A glutamate projecting from a helix marks this site, where several heavy-chain side chains of an antibody Fv gather around it. The target is a helix-turn-helix domain-containing protein from Pseudomonadota.

Target sequence: MSNYQDRLQAEIERVGVTHLSRKLGIARNTLYNWSEKANVPLDKLMAMGEHGLDVTYVITGNHTLPAQYSEQDIAIADSIKKLDPIIRNFIMKGLEL

Starting design: VH: QVQLQESGPGLVKPSETLSLTCTVSGFPVNKYSLHWVRQAPGKGLEWLGVIYKDGRIYYNTPFTSRLTISVDTSKNQFSLKLSSVTAADTAVYYCARETRGPLDHWGQGTLVTVSS VL: EIVLTQSPDFQSVTPKEKVTITCRASQSVEDLLHWYQQKPDQSPKLLIKHATTLASGIPSRFSGSGSGTDFTLTINSLEAEDAATYYCQQLDDHSSTFGQGTKLEIK

Backbone model:
């Protein structure tokens, strides 16, 4: 199970140090230092969230659902989870999942 | 002292898979981004790909379908496999460590020849 | 894909002379441009990082300049040991390319 520092490092690396540096106007070395020391100021962490970093994942370990999923998409998924397992498996096979 | 050393067979037959290992010392493989670069005889440097600290991998576009990079943290090694090789894949292969952007530590390189 | 074009491909130079090598990018790479030296039968060695910053242990006769698309590596007083091939590299998040190289020989 990953910790806060590992998740912060992974997200900065995934989004890209150079990308975040460009978008925030912050030196690359500052981002490297934050990544290594896990000492990013909260307002800067939130700013990175506006440019692709998953703040919920960094703080909690759980990924944010992508915004392209509608409330209806989520409700459909929840409804499928509640189905009898045999029926759920039949539906999943029909959808090629 | 930081060191990287490439190893693997020097001769590979066409259509087979080229397989190389980079053994590193002086640092854990999962704490730095690590790259593969190659150089055909008499030619320039060609970037192949990178593996990040968390295991994410990015390949140079022409190699996406043939190239696999992997890491073995227990052996402190990372590896390259290039499938379906041809004579055009004959090159010296280098592993290198990225430190805050540039590639500041390189292995000595190993020549792989693709020939019948 | 970002293409890096170096000039010249080859240069024969006299010791103590000033040498200038250029690298032109097909689109802006800001300062994410690095220079490497490769002597015959050796691995590349980092010279200049982020266009202008001298790497550790590199003699001060080497310098780099430029940003965006046009970059220059300068050797202010060439030494015999500087006979090598020089490469520029752009390395952005998740991707990289190298220039084709510039070979320097001593007259």

Numbering runs sequentially along each chain, without an antibody scheme. All structures and binding changes here are computed predictions, not laboratory measurements.

That glutamate is E13. The heavy chain also reaches target E36, while acidic light-chain residues face target R22 and R28. Each design is built on, and compared with, the best so far, called the reference.

We begin with heavy-chain Y52F and R100F. Y52 rests against target E13; R100 hydrogen-bonds to target N29 and N33, lies against Y32 and forms a salt bridge with E36. Predicted binding goes down sharply, so the start remains the reference. No reliable pose emerges. Losing arginine's polar contacts is a plausible cause, but the two mutations are not separated.

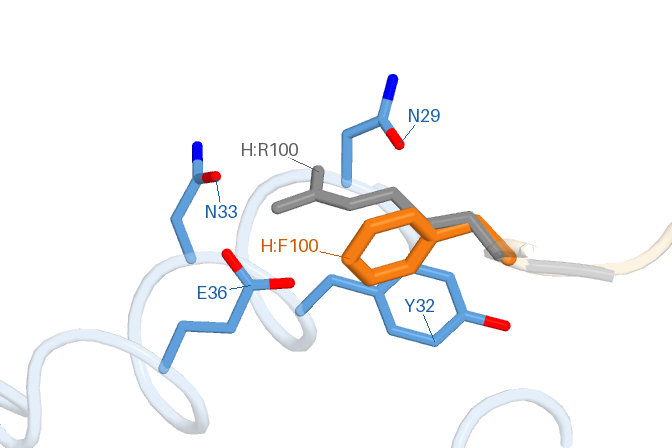
Heavy-chain R100F laid onto the reference pose near target N29, Y32, N33 and E36, with the old side chain gray, the new orange and target residues blue. Dashes in these pictures mark polar contacts in a single prediction; the text follows the consensus of the predictions, so the two can differ.

Heavy-chain S33K replaces a serine that hydrogen-bonds to target E13. Applied to the reference, it is about neutral for predicted binding and is not kept. The lysine only grazes E13: opposite charges do not guarantee a salt bridge.

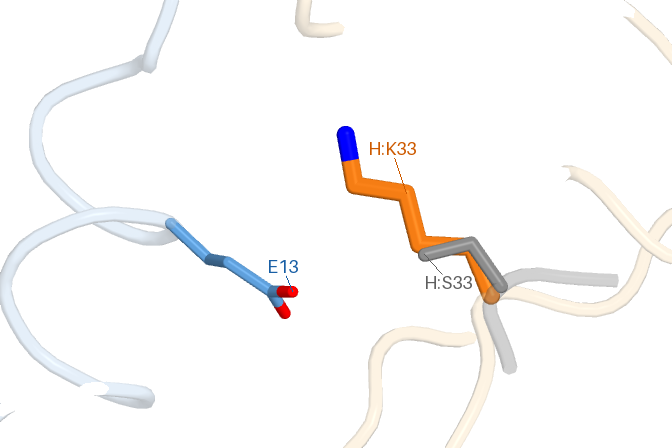
Heavy-chain S33K beside target E13.

Next come light-chain H50D and D93Q. H50 brushes target R28, while D93 nestles against target G16 through T18, hydrogen-bonding to the T18 side chain and the backbone of V17, T18 and H19. Placed in the reference, the pair shifts modelled binding very unfavorably and is dropped. The pose is uncertain; glutamine may be too long for the aspartate's niche.

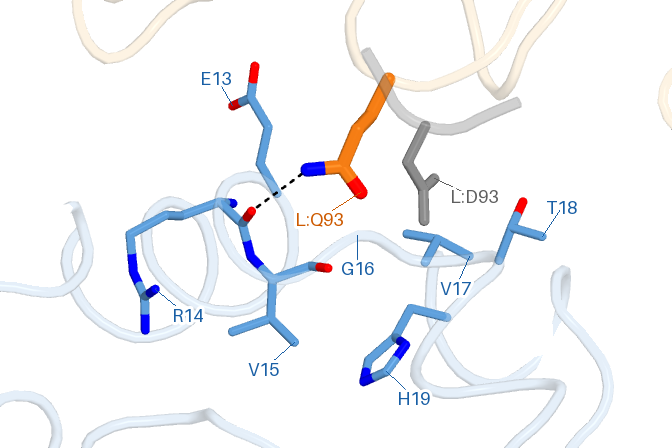
Light-chain D93Q with target E13 through H19.

Heavy-chain R100I and light-chain D31W replace the salt-bridge partners of target E36 and R28, respectively. If both are introduced, the predicted verdict is severe impairment, and the reference stands. No dependable contacts can be read, but neither hydrophobic replacement can supply the missing charge.

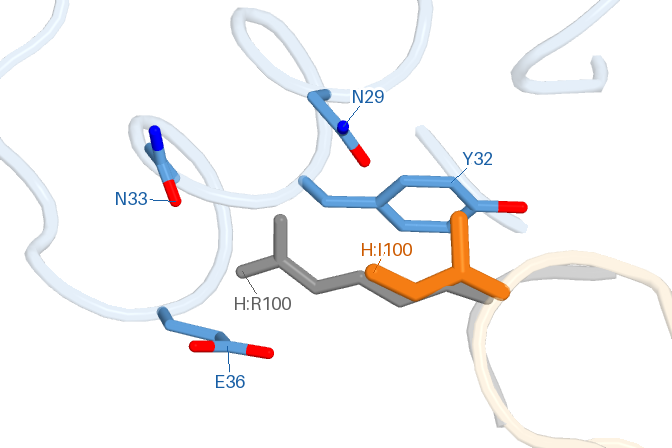
Heavy-chain R100I laid onto the reference pose near target N29, Y32, N33 and E36.

Consider heavy-chain Y32F, at a position without steady target contact, together with light-chain E30D, at a salt bridge to target R22. This variant's computed affinity probably stays level with the reference, which is retained. D30 still pairs with R22, suggesting that either acid serves, although light-chain D31 loses its bridge to target R28.

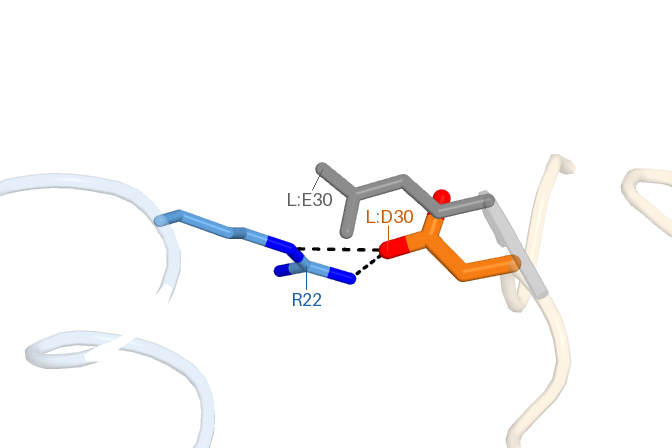
Light-chain E30D beside target R22.

Light-chain E30R and D31N change the acids paired with target R22 and R28. What happens to predicted binding is that it falls steeply, and neither is kept. There is no trustworthy pose, but removing two negative charges and adding a positive one likely suits this basic patch poorly.

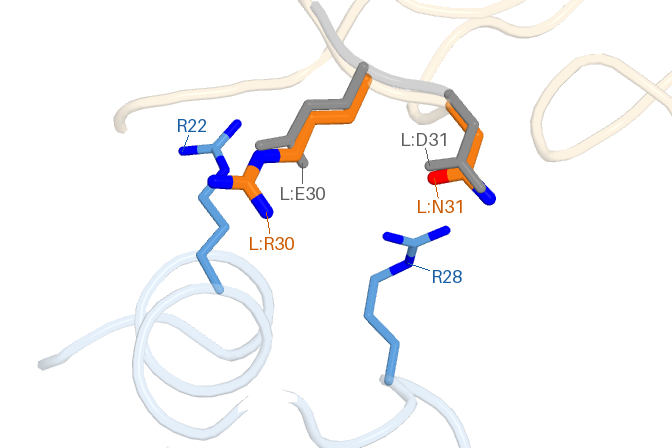
Light-chain E30R and D31N laid onto the reference pose near target R22 and R28.

Heavy-chain Y52L and K53R alter two residues lying against target E13, the lysine through a salt bridge as well. Applied together, they strongly favor predicted binding, and this design becomes the reference. L52 still touches E13. R53 keeps the bridge, adds a hydrogen bond from its backbone to E13 and another to target Q9, and lies along Q9 and A10. Heavy-chain S33 gains a backbone hydrogen bond to E13, and heavy-chain D54 no longer holds its negative charge near that glutamate. Broader contact and less repulsion probably contribute, though neither mutation is tested alone.

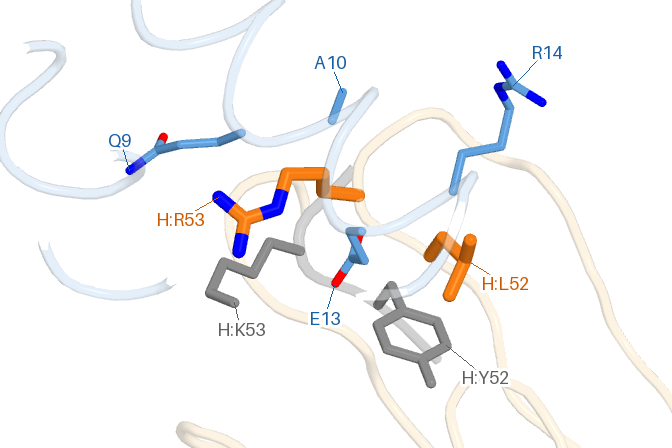
Heavy-chain Y52L and K53R with target Q9, A10, E13 and R14.

Now take heavy-chain L52N and R56Y. L52 contacts target E13, and R56 leans on target R14 despite their like charges. Placed in the reference, the mutations shift predicted binding unfavorably and are set aside. Y56 still meets R14, but N52 scarcely reaches E13, and heavy-chain S33 loses its backbone hydrogen bond. Looser packing may outweigh any relief from repulsion.

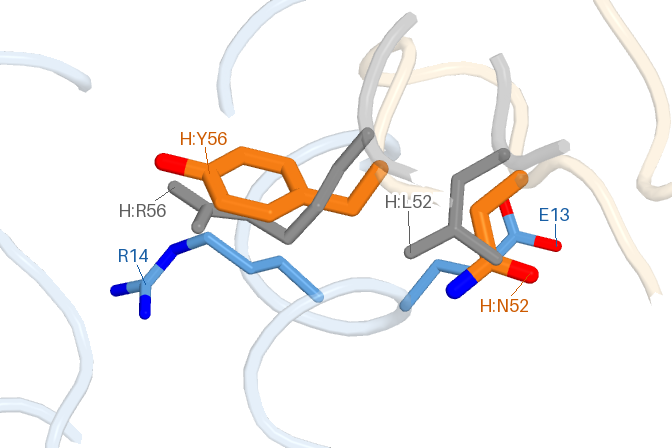
Heavy-chain L52N and R56Y beside target E13 and R14.

Heavy-chain T99Y enlarges a residue with no lasting target contact. If it is introduced, the computed verdict is improvement, and it joins the reference. Y99 packs against target E36 and hydrogen-bonds to it. The ring apparently carries a hydroxyl across a gap that threonine cannot span.

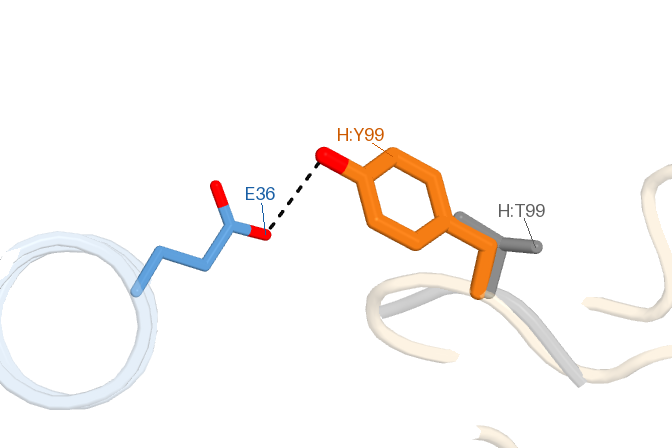
Heavy-chain T99Y beside target E36.

Light-chain L32E and D93Q change a leucine resting on target T18 and R28 and the aspartate holding the backbone of V17 through H19. The variant's predicted affinity sinks far below the reference, so both are discarded. The pose shifts: E32 hydrogen-bonds to T18, Q93 moves to target R14, and several heavy-chain contacts with E13 disappear. Losing the backbone anchor may let the whole antibody slide.

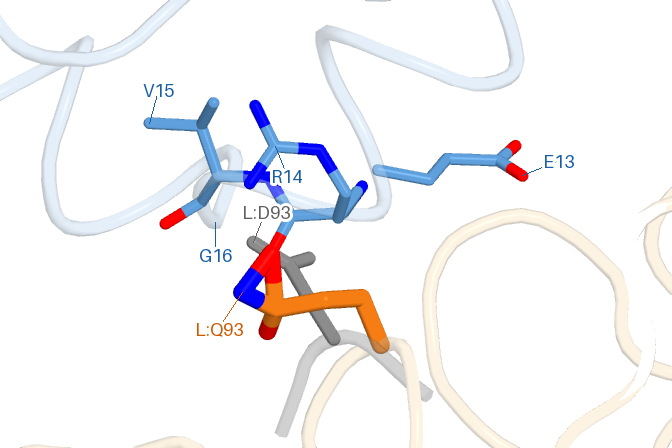
Light-chain D93Q near target E13 through G16, with the old binder laid onto the new pose.

Heavy-chain R100Y alone replaces the arginine spanning target N29, Y32, N33 and E36. Modelled binding goes down greatly, and R100 stays. No pose is well defined, but this single mutation isolates the position. Tyrosine can pack and hydrogen-bond, so arginine's charge and flexible reach are probably what is missed.

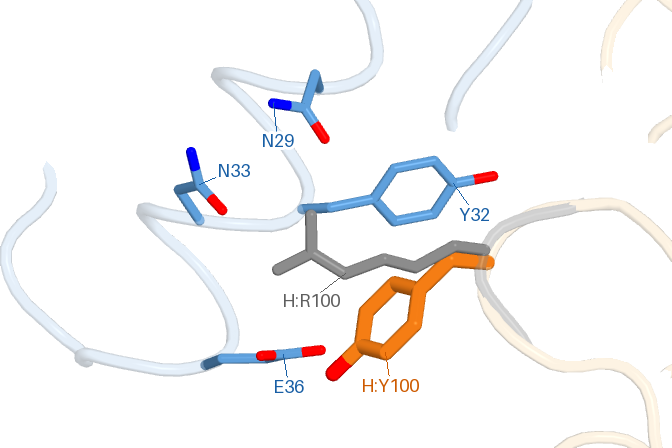
Heavy-chain R100Y laid onto the reference pose near target N29, Y32, N33 and E36.

Heavy-chain R53N and light-chain D93S shorten the side chains that engage target Q9, A10 and E13, and the backbone around target T18, respectively. Applied to the reference, they strongly disfavor predicted binding and are not adopted. In a displaced pose, N53 hydrogen-bonds to the target backbone at D6, and S93 at E13 and R14. These new bonds seem poor substitutes for the original network.

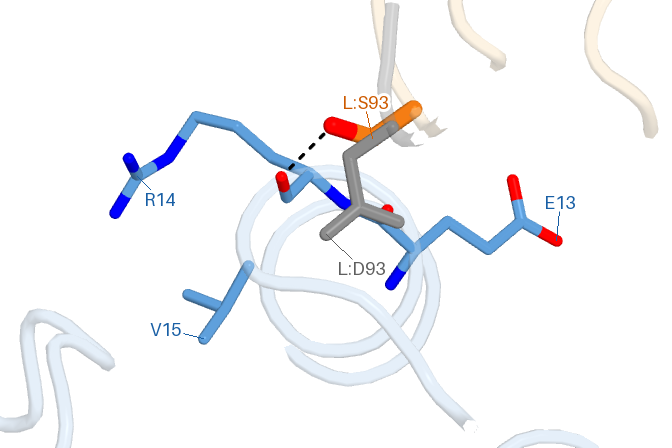
Light-chain D93S near target E13, R14 and V15, with the old binder laid onto the new pose.

Heavy-chain S33K returns, paired with heavy-chain P102S. S33 now hydrogen-bonds to target E13 through both side chain and backbone; P102 makes no steady contact. Placed in the reference, the pair shifts computed binding favorably, and both are carried forward. K33 lies against E13, S102 stays clear of the target, and light-chain D93 regains a hydrogen bond to target T18 that lapsed with T99Y. The contacts do not settle the cause: since S33K is neutral in the starting design, the gain could reflect its new neighbors, a loop freed of proline, or both.

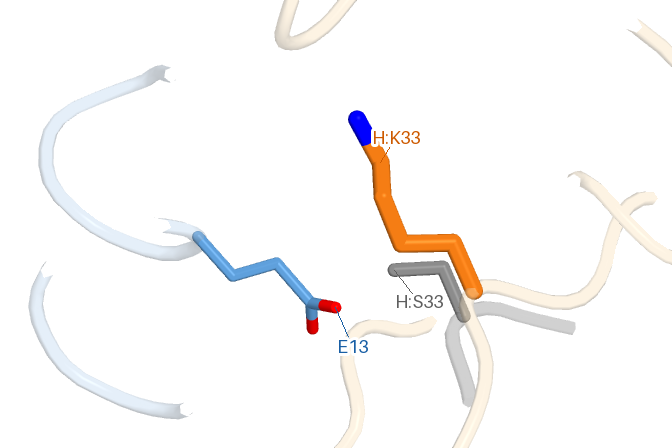
Heavy-chain S33K with target E13.

Heavy-chain R53H exchanges the arginine that runs along target Q9 and A10 and pairs with E13. If it is introduced, the expected verdict for binding is impairment, and R53 remains. Histidine keeps contact with all three and hydrogen-bonds to the backbone of target D6, but forms no salt bridge, probably because it is shorter and mostly uncharged.

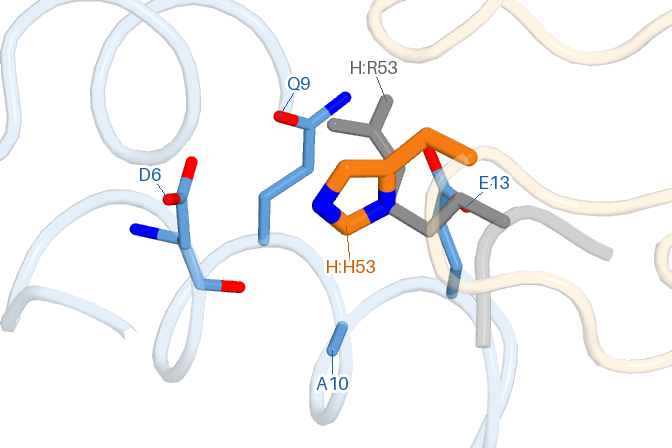
Heavy-chain R53H with target D6, Q9, A10 and E13.

Heavy-chain R100G and light-chain E30Y replace the arginine contacting target Y32, N33 and E36 and the glutamate paired with target R22. This variant's modelled affinity sinks far below the reference, and it is not kept. G100 hardly meets Y32, Y30 merely rests on R22, and light-chain D92 also loses its bridge to R22. Lost charge pairing on both chains is the likely reason.

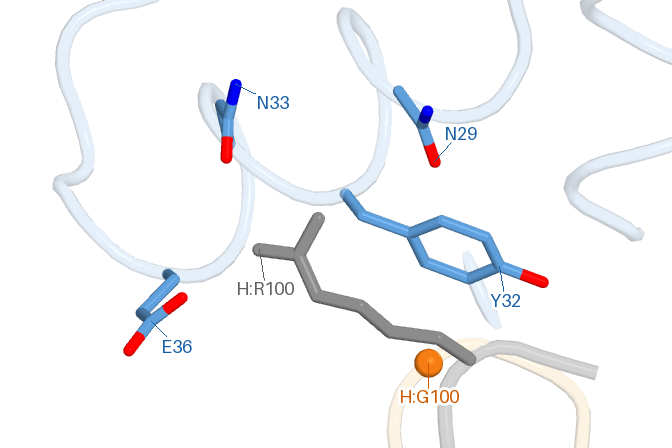
Heavy-chain R100G with target N29, Y32, N33 and E36.

The best design of the series carries heavy-chain S33K, Y52L, K53R, T99Y and P102S with an unchanged light chain. It ranks far above the start in predicted binding, and its interface is modelled with confidence.

Final design: VH: QVQLQESGPGLVKPSETLSLTCTVSGFPVNKYKLHWVRQAPGKGLEWLGVILRDGRIYYNTPFTSRLTISVDTSKNQFSLKLSSVTAADTAVYYCAREYRGSLDHWGQGTLVTVSS VL: EIVLTQSPDFQSVTPKEKVTITCRASQSVEDLLHWYQQKPDQSPKLLIKHATTLASGIPSRFSGSGSGTDFTLTINSLEAEDAATYYCQQLDDHSSTFGQGTKLEIK

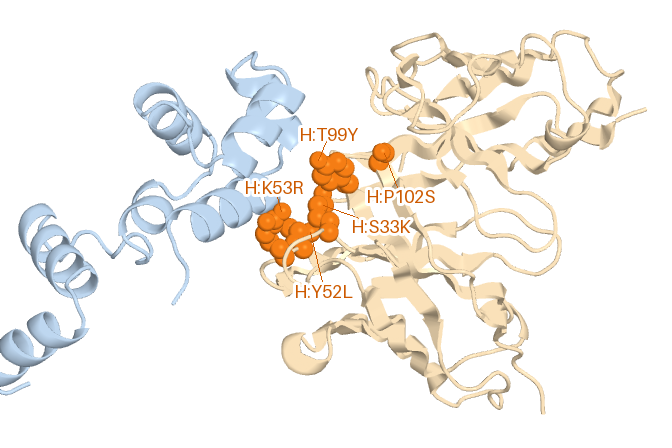
The whole final complex, with the target pale blue, the binder pale orange and side chains that differ from the start as orange spheres.

Around target E13, the predictions favor a long, positive arginine at heavy-chain 53 beside a hydrophobic leucine at 52, with lysine at 33 in the company of serine at 102. At target E36, they favor tyrosine at heavy-chain 99 and arginine at 100. On the light chain, they favor a short aspartate at 93 against the target backbone of V17 through H19, and acids at 30, 31 and 92 facing target R22 and R28, though this rests on paired mutations and, for 92, on contacts alone. They argue against uncharged replacements for heavy-chain R53 or R100, glutamine or serine at light-chain 93, and stripping negative charge from the light-chain surface opposite those target arginines.